# Substitutions in a nanobody directed at an AMP-binding protein

The target is an AMP-binding protein from Gammaproteobacteria, or possibly one domain of it: MLEHTIGSALSEAIKRWPEQDALIVPFQQVRYSWRDLGREVDTVARALLALGIDKGQRIGIWAPNCAQWCITQLASAKIGAVLVNI

The starting binder is a nanobody of 124 residues: QVQLVESGGSLVQPGGSLRLSCAASGRSFSIIVMGWFRQAPGKEREFVAAIIEGTDTPNYADSAKGRFTLSRDNTKNTVYLQMNSLKPDDTAVYYCAALAFDGGRLRPDAGLYWGQGTQVTVSS

The site includes a largely hydrophobic helical face of the target (V44, A47, L48, L51), with acidic E40 at one end and Q68 and I71 nearby. Target strands contribute V30, Y32 and I59. Numbering is sequential along each chain and follows no antibody scheme. All structures and judgments of binding here come from computation, with no experimental measurement. Every substitution is in the nanobody, and each mutant is compared with the parent sequence, the best design so far.

## T55S, G103N and D109E

Initially, T55 rests against target I59, G103 has no stable partner, and D109 lies near the like charge of target E40. The mutant is more likely to bind, by the model, and becomes the parent sequence. S55 grazes target G60, N103 hydrogen-bonds to the backbone of target Q28, and E109 brushes target T43. Reduced repulsion may help, although the three effects cannot be separated here.

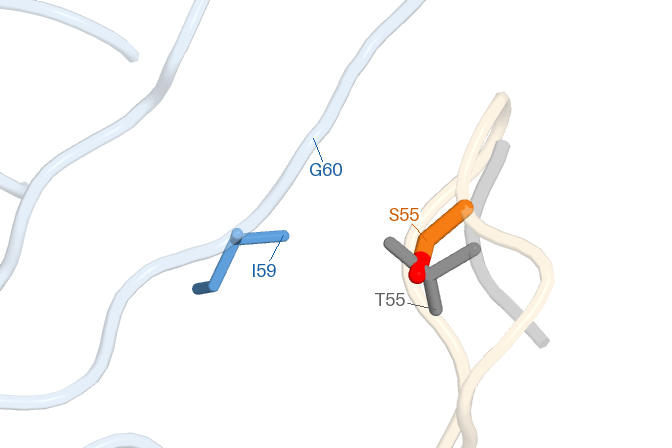
T55S beside target I59 and G60, with the old side chain gray, the new one orange and target residues blue. Each close-up shows one of several predicted models, with close polar atoms joined by dashes; the discussion ignores those that don't recur across predictions.

## G54A

G54, in CDR2, lightly touches target G60, I61 and W62. Alanine leaves the modelled likelihood of binding about the same and is not kept. It packs against target I61 and W69 while binder E53 loses W69, so gain and loss may cancel.

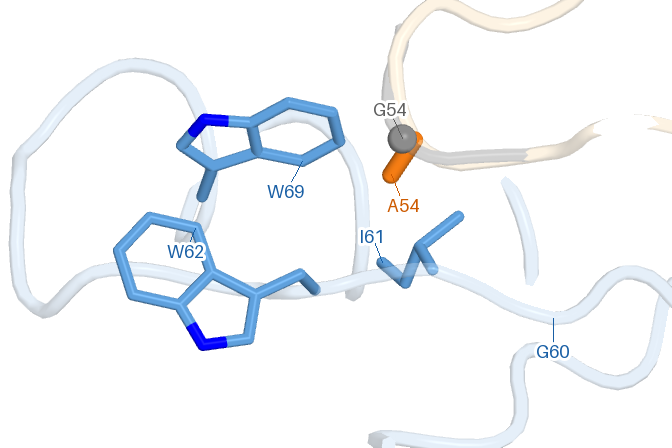
G54A with target G60, I61, W62 and W69.

## G54N, F101P and L106R

Besides the lightly engaged G54, this mutant changes two CDR3 residues: F101, which contacts target V44, Q68 and I71, and L106, which contacts target E40, T43 and V44. The model finds it far less likely to bind. No reliable complex emerges. Removing the aromatic ring is a plausible cause, but is not tested alone.

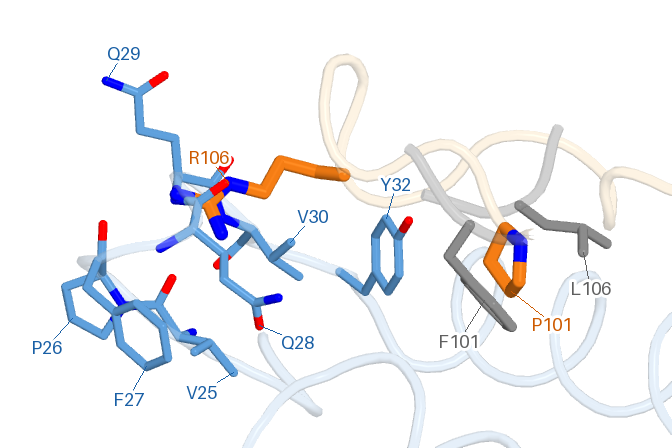
L106R and F101P laid onto the earlier pose, near target V25 to V30 and Y32.

## I32F, S55Y and R105Y

I32, in CDR1, lies against target Q68, W69 and T72, S55 grazes target G60, and R105 hydrogen-bonds to the target backbone at Q28 and Q29. With these aromatic replacements, predicted binding becomes far less likely. Both tyrosines find packing partners, but binder F32 retains only target T72, and binder S30 loses its hydrogen bond to target Q68. The added bulk may displace neighbouring residues.

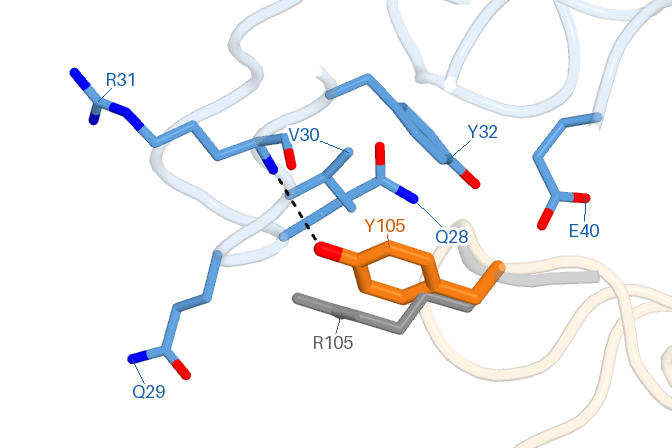
R105Y with target Q28 to Y32 and E40.

## I32H

Here I32, with its contacts to target Q68, W69 and T72, changes alone. By the model, the mutant is less likely to bind. Histidine keeps those partners and adds a hydrogen bond to T72, but binder S30, E53 and F101 lose interactions with target Q68, W69 and V44, respectively. The new bond apparently fails to repay the surrounding disturbance.

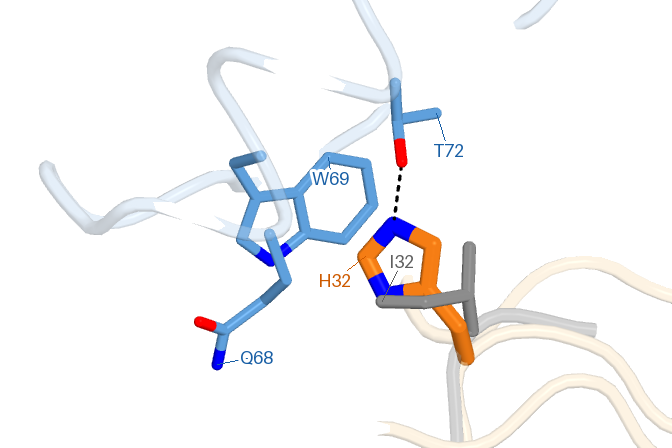
I32H with target Q68, W69 and T72.

## S55A

S55 makes only glancing contact with target G60. The alanine mutant is computed to be about as likely to bind, and serine stays. The glancing contact persists, suggesting that the hydroxyl contributes little. Binder L106 loses its backbone hydrogen bond to target E40 without evident cost.

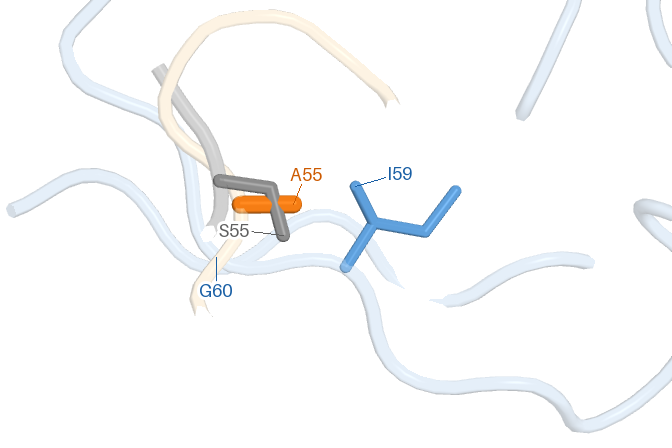
S55A beside target I59 and G60.

## S30T, E53Y and L112F

In the parent sequence, S30 hydrogen-bonds to target Q68, E53 leans on target W69, and L112 covers target A47 and L51. Replacing them lowers the modelled likelihood of binding. T30 touches target Q68 without the bond, Y53 shifts to target A63, and F112 adds target A50. Binder N103 also releases target Q28, so lost polar contacts may outweigh the extra packing.

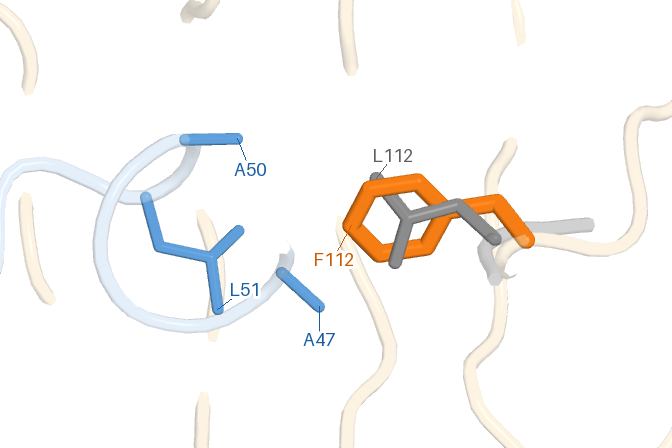
L112F with target A47, A50 and L51.

## L106P

L106 sits against target T43 and V44, and its backbone hydrogen-bonds to target E40. With proline, the nanobody is far more likely to bind, by the model, and this substitution is carried forward. P106 only skims target V30, but binder L99 now reaches target V44 and L48, and binder V33 gains target I53.

Proline lacks an amide hydrogen and restricts the backbone. It may therefore reshape CDR3 so that other hydrophobic residues seat better, even though binder S30 and N103 give up hydrogen bonds to target Q68 and Q28, respectively.

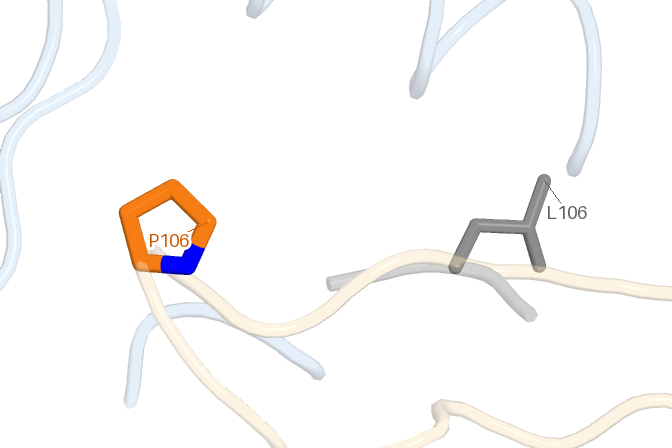
L106P, with the old binder laid onto the new pose and no target residue close enough to draw.

## S30I, L99I and A110G

S30 now just reaches target Q68, L99 lies across target V44, A47 and L48, and the A110 backbone bonds to target E40. This mutant has a far lower predicted chance of binding. I30 packs against target Q68, but I99 trades target V44 for L51, and G110 loses the backbone bond. Altered branching and a more flexible backbone could each unsettle CDR3.

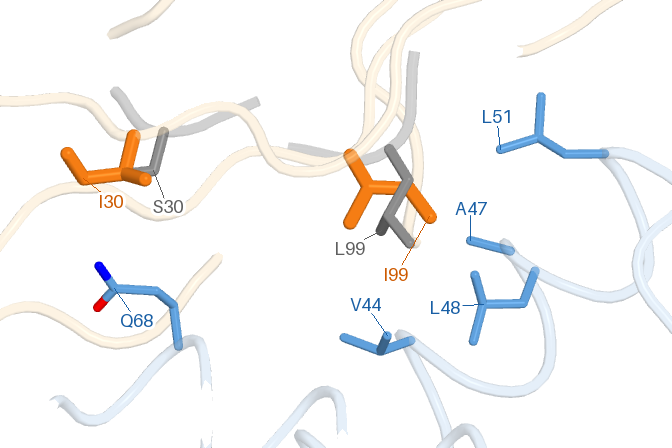
L99I and S30I with target V44, A47, L48, L51 and Q68.

## E109D

E109 packs against target E40, and this substitution restores the starting aspartate. The model rates binding far less likely. D109 again puts its negative charge close to E40, and binder V33 loses target I53. Glutamate has the same charge, but its extra methylene probably allows contact while holding the carboxylate clear. This supports a role for D109E in the first mutant.

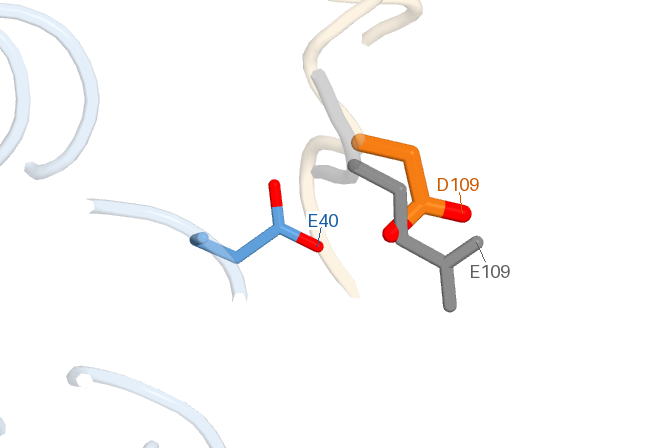
E109D beside target E40.

## F101Y, P106H and R107L

F101 contacts target V44, Q68 and I71, and P106 skims target V30. R107 lies along target V30 and Y32, bonds to the backbone of target R31, and forms a salt bridge with target D36. The mutant is far less likely to bind, according to the model. Y101 adds hydrogen bonds to target Q68 and T72, while H106 makes little contact. L107 loses arginine's polar interactions, and binder L99 leaves target V44. Removing the proline may undo the favourable loop shape, though its share is uncertain.

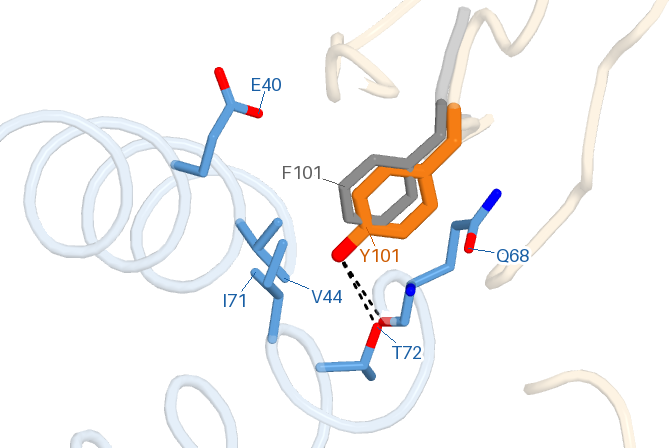
F101Y with target E40, V44, Q68, I71 and T72.

## S30T, V33I and R107Y

S30 brushes target Q68, V33 touches target L51 and I53, and R107 pairs with target D36. The predicted likelihood of binding hardly moves, so the parent sequence stands. T30 hydrogen-bonds to target Q68, I33 loses target I53, and Y107 keeps target V30 and Y32 while hydrogen-bonding to target D36 and R39. The salt bridge thus seems replaceable, at least in this combination.

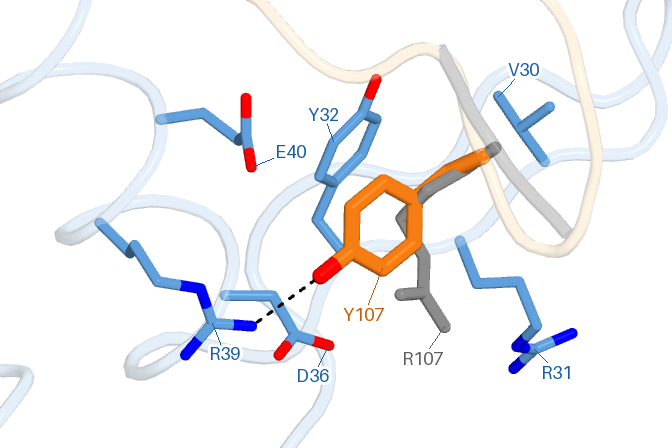
R107Y with target V30, R31, Y32, D36, R39 and E40.

## I32R, A50F and F101A

Binder I32 rests on target W69, binder A50 grazes target L51, and F101 spans target V44, Q68 and I71. Binding is far less likely in the model, which yields no dependable arrangement. A charge in a hydrophobic patch, crowding at position 50 or the missing ring could each contribute.

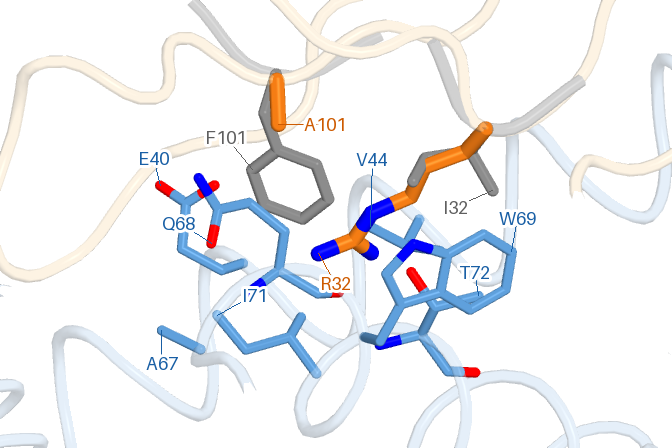
F101A and I32R laid onto the earlier pose, near target V44, Q68, W69, I71 and T72.

## G54H, F101P and A110G

The backbones of G54 and A110 hydrogen-bond to target W62 and E40, respectively, while F101 holds its place against target V44, Q68 and I71. By the model, this mutant is far less likely to bind. Its placement is too uncertain to assign contacts. Every mutant lacking an aromatic ring at 101 shares this result, which implicates the ring without isolating it.

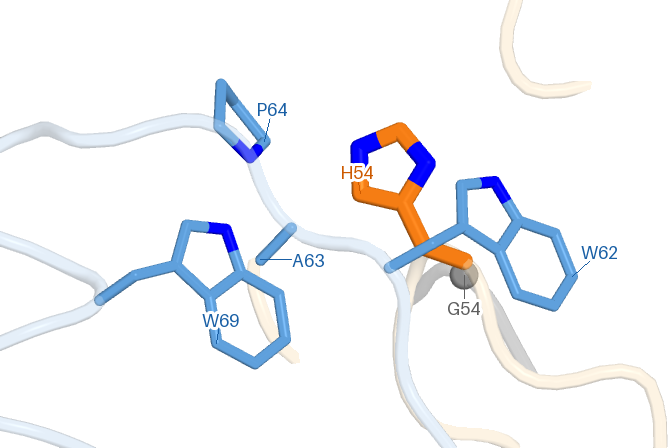
G54H with target W62, A63, P64 and W69.

## S30Y, P108F and E109N

S30 lightly touches target Q68, P108 packs against that residue and bonds through its backbone to target Y32, and E109 meets target E40. Together, the substitutions make modelled binding far less likely. Y30 gains a hydrogen bond to target W69, and the N109 backbone bonds to target E40, but F108 moves to target D36, R39 and E40. Losing the attachment at Y32 may misalign CDR3.

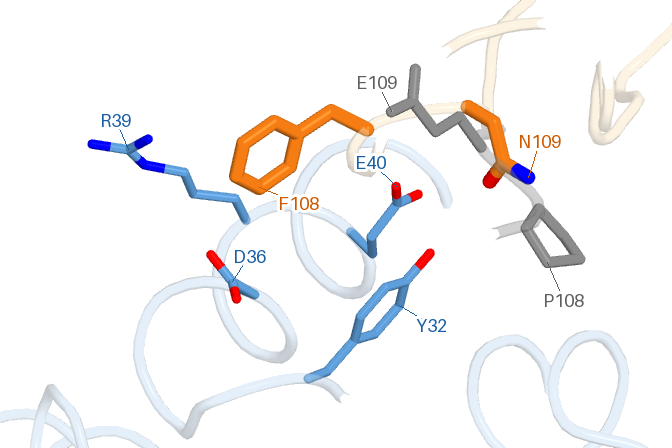
P108F and E109N, with the old binder laid onto the new pose, near target Y32, D36, R39 and E40.

## I32L

I32, which contacts target W69, is exchanged for its isomer. The mutant is less likely to bind, by the model. L32 contacts target T72 instead, binder F101 loses target V44, and binder R107 loses its bond to target R31. As with histidine, the effects spread, suggesting that isoleucine's particular shape matters.

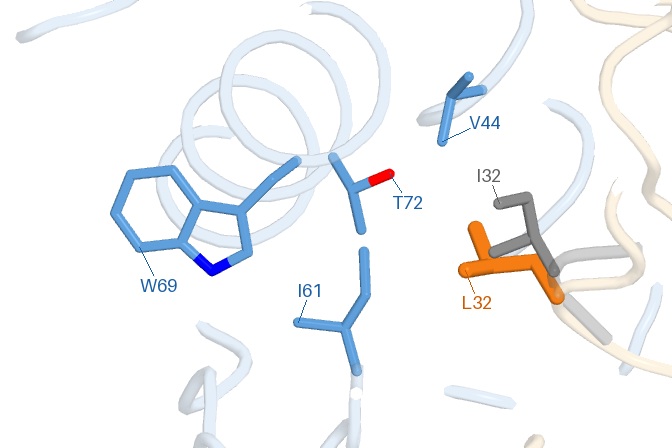
I32L with target V44, I61, W69 and T72.

## The resulting design and the target's preferences

The best design carries T55S, G103N, L106P and D109E, and is predicted to be far more likely to bind than the start: QVQLVESGGSLVQPGGSLRLSCAASGRSFSIIVMGWFRQAPGKEREFVAAIIEGSDTPNYADSAKGRFTLSRDNTKNTVYLQMNSLKPDDTAVYYCAALAFDNGRPRPEAGLYWGQGTQVTVSS

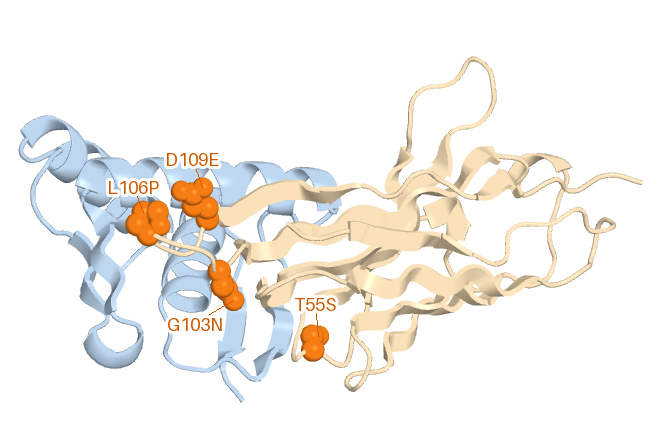
The whole final complex, with the target pale blue, the binder pale orange and the substituted side chains as orange spheres.

The predictions favour hydrophobic cover for the target helix from V44 to L51, supplied by binder V33, F37, F47, L99, F101 and L112, with isoleucine at binder position 32 against target W69. Polar contacts complete this confidently modelled interface. The backbones of binder G54, P108 and A110 bond to target W62, Y32 and E40, respectively, and binder N103 now bonds to target Q68.

The clearest preferences are proline over leucine at 106 and glutamate over aspartate at 109. Position 107 appears to suit a side chain that both packs and hydrogen-bonds, such as arginine or tyrosine, while 54 and 55 tolerate alanine in the earlier parent sequence. The predictions argue against a short acidic side chain beside target E40, against replacing I32 and, less directly, against removing the ring of F101. Extra bulk or a new hydrogen bond offers little modelled benefit when neighbouring contacts are lost.